User: The target is a putative bacterial pterin-4-alpha-carbinolamine dehydratase: MPETLNPQQFNDLDNWDVDEKGQKISRSFKFKDFKEAWAFMSKCADYAEKMDHHPEWSNVYNKVEVTLTTHDAGGLTQKDLHLAQAMNSFSG

The starting antibody Fv, with VH and VL each numbered sequentially, is: VH: QVQLQQSGPDVVRPGVSVKISCKGSGYDITNNEMHWVKQSHAKSLEWIGVIIAYIDKIKYNQKFKGKAAITVDKSSSTAYLELARLTSEDSAIYYCASLDISLFEYYWGQGTSVTVSS VL: DIVLTQSPATLSVTPGDSVSLSCRASQTVSVSLHWYQQKSHESPRLLIKYASTLASGIPSRFSGSGSGTDFTLSINSVETEDFGMYFCQQSSKWPLTFGAGTKLELK

Backbone model:
């Protein structure tokens, strides 16, 4: 399962940054208020649970900081790509 | 093994609506994403939309807003596609496709033919 | 909407030939490009997911490559059961979109 993807394949992913080692991607999301940020996080949590793939993340008021990586693979996989794209879709 | 059984073919007149069913057997289809796809004559596949019941999300292709309505009934493990105000351009085969996002595997129904004739 | 352009429209081959089918996206889809086979009177069948990963139960004579906007499905030594339609589909952004397909047929 945990075949890593070339980190450069994530460079065109809208609003996500690849870290210096090419092992993680991260994005900051900003919402109108805490309730909207929490609603976003709640949807993402349920989706992540169905994927069996979970983010490293934090929330302060209307901001959600997200980092994705596949620990078992030691880098980025198709699950990181899929979850990032889903989070982009859910934030709009 | 997930299997999706769609309702049988419909021949209908212009202006009416049709409701296509897609039933999962041995599995609660609301645990997966349910996609609907239209296949017109020739080589045309068009995504109609998706329902992701476990996050209360429905997304339509803008082309099908006002034409299509996607719903699910959890108690019967059945998804529905309703098509309104049918015209001849709605004649097509309609597929449901269940996506298991943990495995990224699609399970397709057998397709439902809709023919709109005067 | 992301447009996927497949070429050629039709490939006429003899069993045993090796072939490549092209799919080009109007904007980058990263590796979120999937390939389907559809035989006459059947539902689509997923062959390749995420550009290059073989779907469950698919023979190893099928392979995929590419990223960004330019993708290839390869069939090494075509078998008679392989004739039919091949579609690419992107999942990078909603709405999901498909190519118009390549027909693989007996020469």
């Amino acid at each position: 399962m945990p075949e890593t993807l070339n980190p450069q394949q994530f460079n065109d992913l809208d609003n996500w940054d690849v870290d210096e080692k090419g092992q993680k991607i991260s994005r900051s999301f900003k919402f109108k208020d805490f309730k909207e940020a929490w609603a976003f996080m709640s949807k993402c949590a349920d989706y992540a649970e169905k994927m069996d793939h979970h983010p490293e993340w934090s929330n302060v008021y209307n901001k959600v900081e997200v980092t994705l990586t596949t620990h078992d693979a030691g880098g980025l996989t198709q699950k990181d790509l899929h979850l990032a794209q889903a989070m982009n879709s859910f934030s709009g | 093994q997930v299997q999706l059984q769609q309702s049988g073919p419909d021949v209908v007149r212009p202006g009416v609506s049709v409701k296509i069913s897609c039933k999962g057997s041995g599995y609660d289809i609301t645990n997966n994403e349910m996609h609907w796809v239209k296949q017109s004559h020739a080589k045309s596949l068009e995504w109609i939309g998706v329902i992701i019941a476990y996050i209360d999300k429905i997304k339509y292709n803008q082309k099908f807003k006002g034409k299509a309505a996607i719903t699910v009934d959890k108690s019967s493990s059945t998804a529905y596609l309703e098509l309104a105000r049918l015209t001849s351009e709605d004649s097509a085969i309609y597929y449901c496709a269940s996506l298991d996002i943990s495995l990224f595997e699609y399970y397709w129904g057998q397709g439902t033919s809709v023919t709109v004739s005067s | 909407d992301i447009v996927l352009t497949q070429s050629p429209a039709t490939l006429s081959v003899t069993p045993g030939d090796s072939v490549s089918l092209s799919c080009r996206a109007s904007q980058t889809v990263s590796v979120s490009l999937h390939w389907y086979q559809q035989k006459s009177h059947e539902s689509p069948r997923l062959l390749i997911k995420y550009a290059s990963t073989l779907a469950s139960g698919i023979p190893s004579r099928f392979s995929g490559s590419g990223s960004g906007t330019d993708f290839t499905l390869s069939i090494n030594s075509v078998e008679t059961e392989d004739f039919g339609m091949y579609f690419c589909q992107q999942s990078s952004k909603w709405p999901l979109t498909f190519g118009a397909g390549t027909k693989l047929e007996l020469k």

Expert: The structures and binding changes described here are all predicted, not measured.

User: How does the mutant with VH Ile55Met, VH Phe104Trp and VL Thr28Asn compare with the starting design in affinity?

Expert: It is predicted to fall far short. Originally, VH Ile55 rests against target Lys43 and Phe90, VH Phe104 grazes target His82, and VL Thr28 meets target Asp12. The mutant cannot be placed reliably, so its contacts offer no explanation.

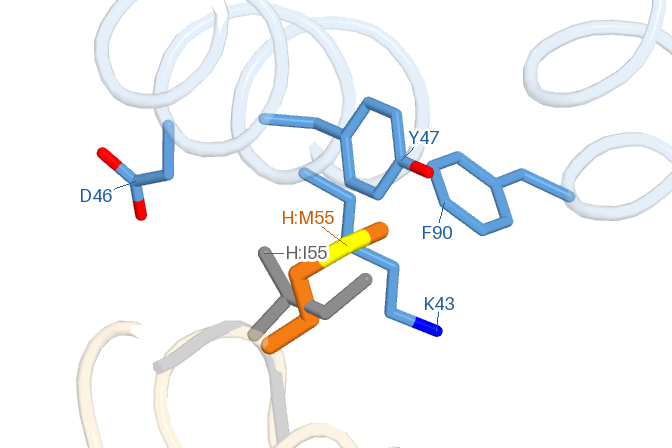
VH Ile55Met is overlaid on the earlier pose, with the old side chain gray, the new one orange, and target Lys43, Asp46, Tyr47 and Phe90 blue. Only one of the repeated predictions is pictured each time, with dashes for its possible hydrogen bonds; a bond that most other predictions lack is treated as absent in the text.

User: What is the effect of VH Ile55Arg with VH Ile101Val?

Expert: Strongly negative, by prediction. VH Ile101 originally lies against target Tyr47, Lys50 and Met51, but no dependable pose emerges for the mutant. Arginine may be repelled by target Lys43, though neither mutation is tested alone.

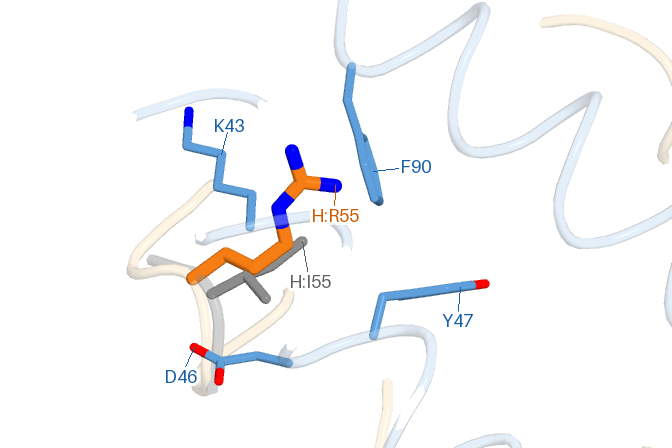
VH Ile55Arg is overlaid on the earlier pose near target Lys43 and Phe90.

User: Does binding survive VH Glu33Met, VH Tyr54Phe and VL Ser91Asn intact?

Expert: No, it is expected to weaken. VH Met33 still touches target Tyr47 but loses glutamate's hydrogen bond to it. VH Phe54 keeps tyrosine's contacts with target Asp46, Tyr47 and Lys50, and VL residue 91 still only brushes target Gln85. Elsewhere, VL Tyr50 loses its hydrogen bond to target His82, so missing polar contacts may explain the decline.

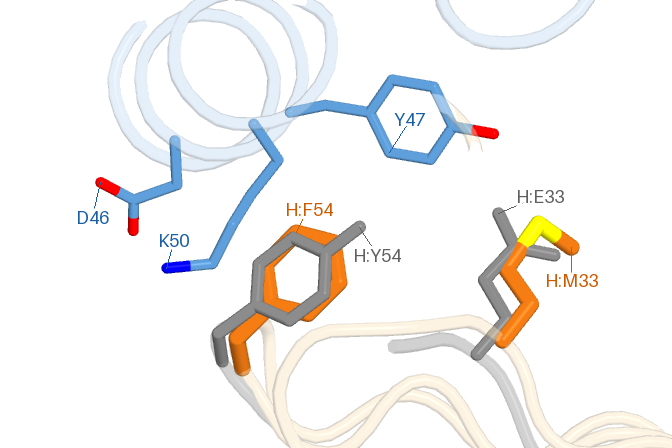
VH Tyr54Phe and Glu33Met appear with target Asp46, Tyr47 and Lys50.

User: How would binding shift with VH Ile101Thr, VL Ser32Val and VL Trp94Arg?

Expert: It is predicted to weaken sharply, with no trustworthy pose. Threonine brings polarity beside target Tyr47 and Met51, valine cannot keep serine's hydrogen bond to target Gln85, and arginine replaces a ring resting on target Ser89. Any of these could contribute.

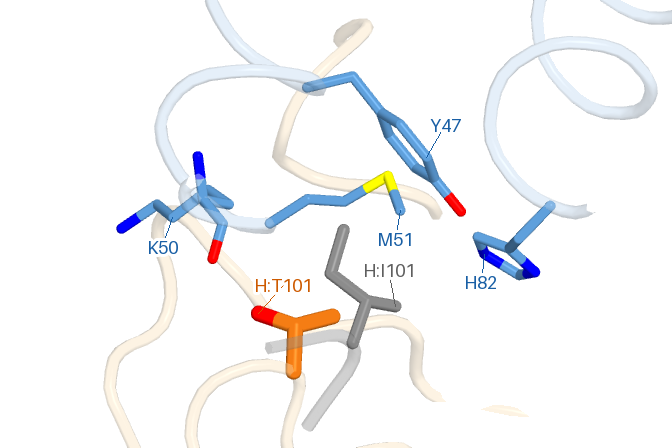
VH Ile101Thr is overlaid on the earlier pose near target Tyr47, Lys50 and Met51.

User: Describe how the mutant with VH Glu33Val, VL Tyr50Gln and VL Lys93Thr binds.

Expert: It is modelled as binding far more weakly than the starting design. The original side chains hydrogen-bond to target Tyr47 and His82 and form a salt bridge with target Asp14, respectively. Replacing them together may remove too much polar pairing, but the new contacts are uncertain.

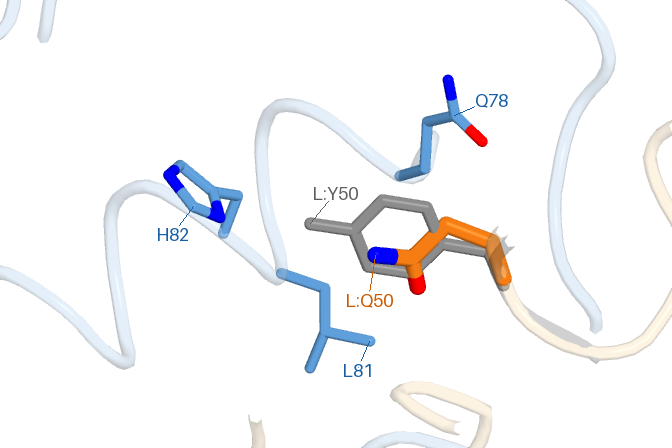
VL Tyr50Gln is overlaid on the earlier pose near target Gln78, Leu81 and His82.

User: Tell me whether VH Ile55Phe gains or loses affinity.

Expert: It loses predicted affinity, so the starting design remains the best so far. The antibody adopts a different pose, taking this residue from target Lys43 and Phe90 to target Met51, Gln78, Lys79 and His82. The original site may accommodate a branched side chain better than a bulky ring.

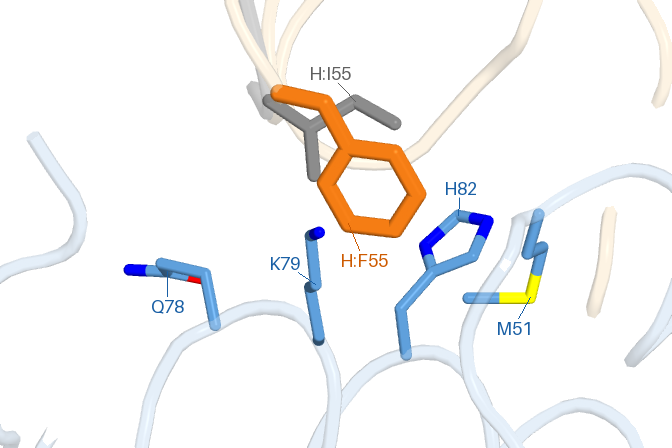
VH Ile55Phe appears with target Met51, Gln78, Lys79 and His82, with the old binder overlaid on the new pose.

User: How does VH Phe104Leu compare with the best design so far?

Expert: It is predicted to outperform it, and the mutation is kept. Where phenylalanine only grazes target His82, leucine in this CDR-H3 position settles against target Gln78, Lys79 and His82. Nearby, VH Ser102 gains a backbone hydrogen bond to target Lys79, while VH Asn31 and Ile52 gain packing against target Lys50 and Phe90, respectively. The smaller, more flexible side chain probably fits this helical surface more closely.

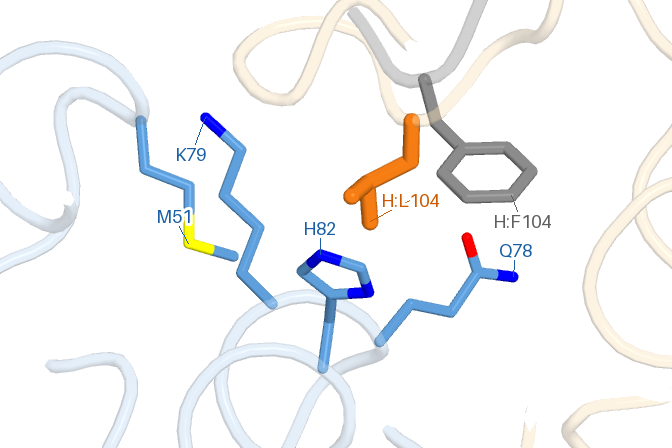
VH Phe104Leu appears with target Met51, Gln78, Lys79 and His82.

User: What is the effect of VH Ser102Asp, VH Leu104Pro and VL Thr28Ala?

Expert: The computed effect is strongly negative, and no reliable pose is found. Aspartate puts a charge where serine touches target Met51, proline may distort CDR-H3 and sacrifice leucine's packing, and alanine lacks threonine's hydroxyl for bonding to target Asp12. Their contributions cannot be separated.

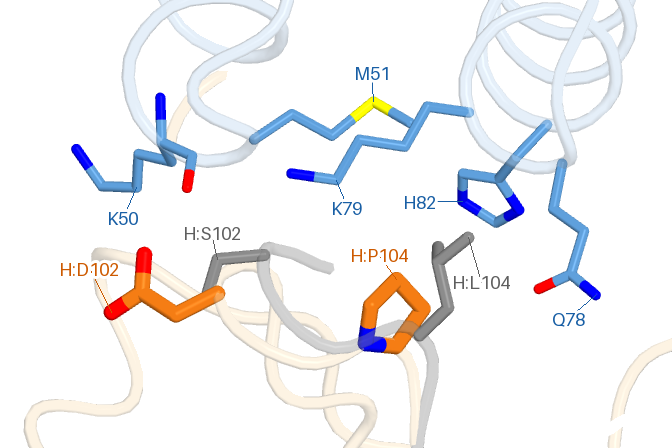
VH Leu104Pro and Ser102Asp are overlaid on the earlier pose near target Met51, Gln78, Lys79 and His82.

User: Does binding survive VH Leu99Trp, VH Leu104Phe and VL Tyr50Leu intact?

Expert: No, predicted binding weakens. With phenylalanine restored, target Lys79 loses both its packing against VH residue 104 and its hydrogen bond with VH Ser102. VL Leu50 keeps target Gln78 but gives up target Leu81 and His82, while VH residue 99 still hardly reaches target His82. This fits a preference for VH Leu104, though the other mutations may contribute.

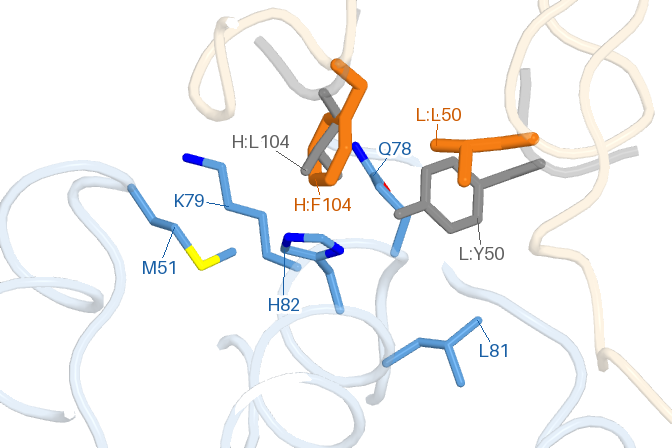
VH Leu104Phe and VL Tyr50Leu appear with target Gln78, Lys79, Leu81 and His82.

User: How would binding shift with VH Lys57Phe and VH Ile101Val?

Expert: It is expected to strengthen, and both mutations join VH Phe104Leu. In CDR-H2, lysine only skims target Ser89, whereas phenylalanine lies against target Phe90. Valine keeps isoleucine's contacts with target Tyr47, Lys50 and Met51. The new aromatic contact is a plausible cause, although it is not isolated. Valine's acceptance here also points suspicion at arginine in the earlier VH Ile55Arg mutant.

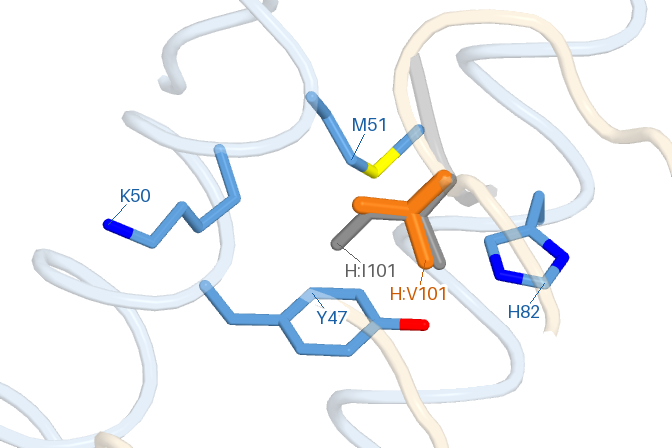
VH Ile101Val appears with target Tyr47, Lys50, Met51 and His82.

User: Describe how the mutant with VH Glu33Tyr, Ile52Met and Val101Leu binds.

Expert: It is predicted to bind far more weakly than the best design so far. The hydrogen bond from VH residue 33 switches from target Tyr47 to Asp46, and VH residue 52 moves from target Phe90 to Lys50. VH Leu101 keeps valine's partners, but VH Tyr54 loses target Tyr47 and Lys50, and VH Ser102 loses target Met51. The larger or longer side chains may crowd their neighbours out of place.

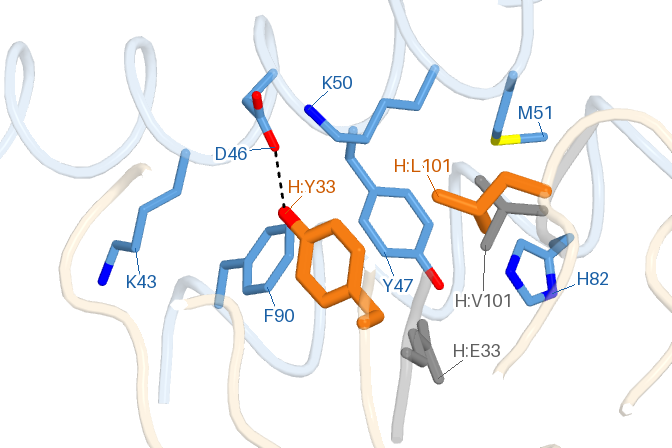
VH Val101Leu and Glu33Tyr appear with target Asp46, Tyr47, Lys50 and Met51.

User: Tell me whether VH Ile58Leu with VL Lys93Ser gains or loses affinity.

Expert: Neither; predicted affinity is about the same, and the pair is not kept. VH residue 58 has no lasting target contact in either form. Serine gives up lysine's salt bridge to target Asp14, and VH Asn31 loses its hydrogen bond to target Lys50. Both interactions may add little, as is common where water competes for polar groups.

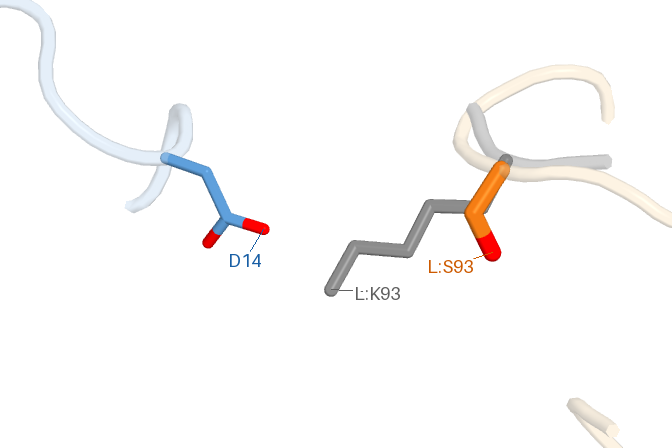
VL Lys93Ser appears with target Asp14.

User: How does the mutant with VH Asn31Lys, VL Ser30Asn and VL Trp94Tyr compare with the best design so far?

Expert: It comes out ahead in predicted affinity, and all three mutations are kept. In CDR-L1, VL Asn30 preserves serine's hydrogen bond to the backbone of target Gln9 and also reaches target Leu81. VH Lys31 touches target Lys50 without asparagine's hydrogen bond, and VL Tyr94 takes over tryptophan's contact with target Ser89. VL Thr28 loses its hydrogen bond to target Asp12. The added packing may help, but the contacts do not clearly explain the gain.

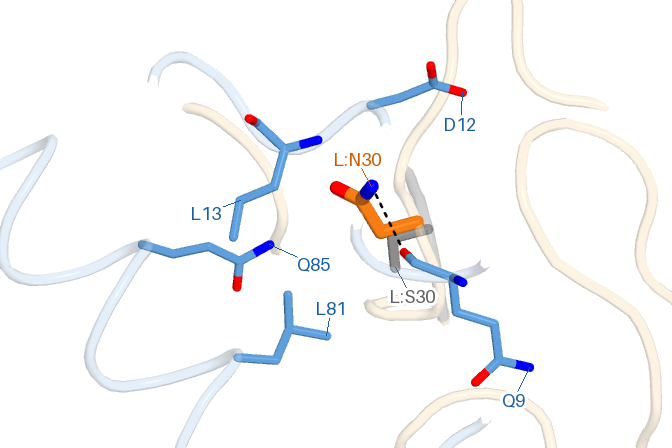
VL Ser30Asn appears with target Gln9, Asp12 and Leu81.

User: What is the effect of VL Val31Ile with VL Tyr50Glu?

Expert: Roughly neutral in the predictions, so neither is adopted. Isoleucine keeps valine's contact with target Leu5 and trades target Gln9 for Leu81. Glutamate retains target Gln78 but loses tyrosine's contacts with target Leu81 and His82. VH Leu104 also parts from target Lys79, and VL Tyr94 from target Ser89. Why these losses cost so little is unclear.

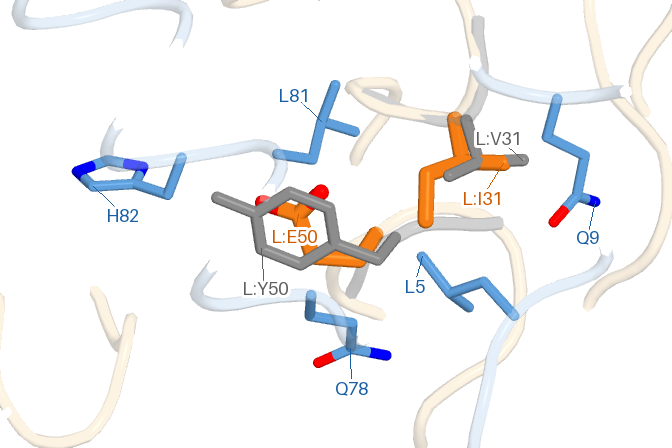
VL Val31Ile and Tyr50Glu appear with target Leu5, Gln9, Gln78, Leu81 and His82.

User: Does binding survive VL Ser32Trp intact?

Expert: No, it is predicted to weaken greatly. Tryptophan replaces serine's hydrogen bond to target Gln85 with packing against target Leu81 and Gln85. VL Ser91 and Ser92 gain backbone hydrogen bonds to that glutamine, but VL Asn30 loses target Leu81, VL Tyr94 loses target Ser89, and VH Ile55 loses target Asp46. The large ring probably disturbs the fit at a site suited to a small polar residue.

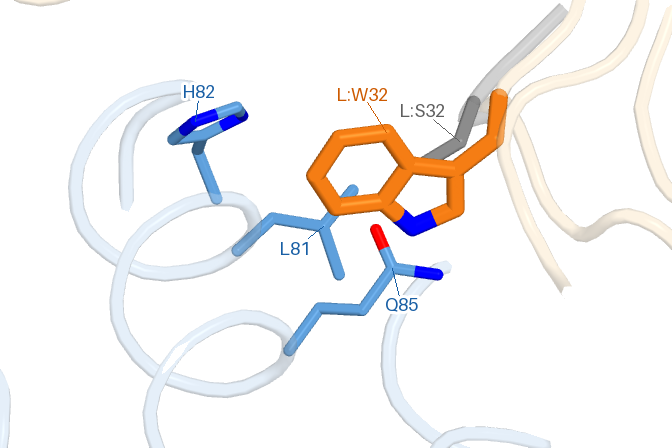
VL Ser32Trp appears with target Leu81, His82 and Gln85.

User: Which design is best overall, and what does this target want from a binder?

Expert: The best carries VH Asn31Lys, Lys57Phe, Ile101Val and Phe104Leu with VL Ser30Asn and Trp94Tyr. It has a confidently modelled interface and is predicted to bind far better than the starting design: VH: QVQLQQSGPDVVRPGVSVKISCKGSGYDITKNEMHWVKQSHAKSLEWIGVIIAYIDFIKYNQKFKGKAAITVDKSSSTAYLELARLTSEDSAIYYCASLDVSLLEYYWGQGTSVTVSS VL: DIVLTQSPATLSVTPGDSVSLSCRASQTVNVSLHWYQQKSHESPRLLIKYASTLASGIPSRFSGSGSGTDFTLSINSVETEDFGMYFCQQSSKYPLTFGAGTKLELK

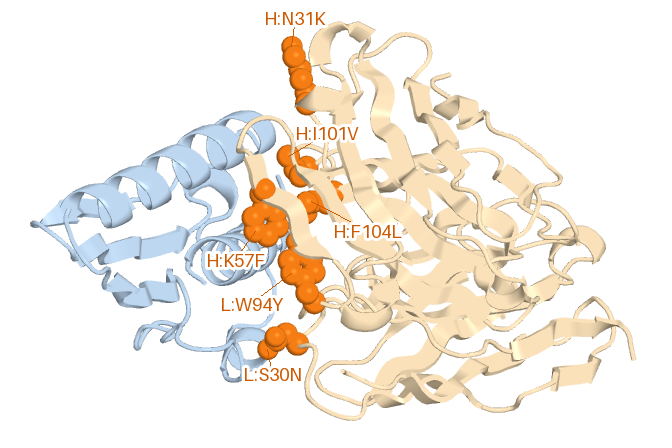
The whole final complex shows the target in pale blue, the binder in pale orange and the mutated side chains as orange spheres.

The predictions favor moderately sized aliphatic side chains against the target's helices. The clearest cases are VH Leu104 against target Gln78, Lys79 and His82, and VH Ile55 against target Lys43 and Phe90. With support only from combined mutations, they also favor an aromatic VH Phe57 beside target Phe90, a compact VH Val101 against target Tyr47, Lys50 and Met51, and hydrogen bonds from VH Glu33 to target Tyr47 and from VL Asn30 to target Gln9.

They favor keeping VL Ser32 small and polar beside target Gln85, while the salt bridge from VL Lys93 appears dispensable. Above all, they argue against bulky rings at VH 55, VH 104 and VL 32, even where a ring makes new contacts.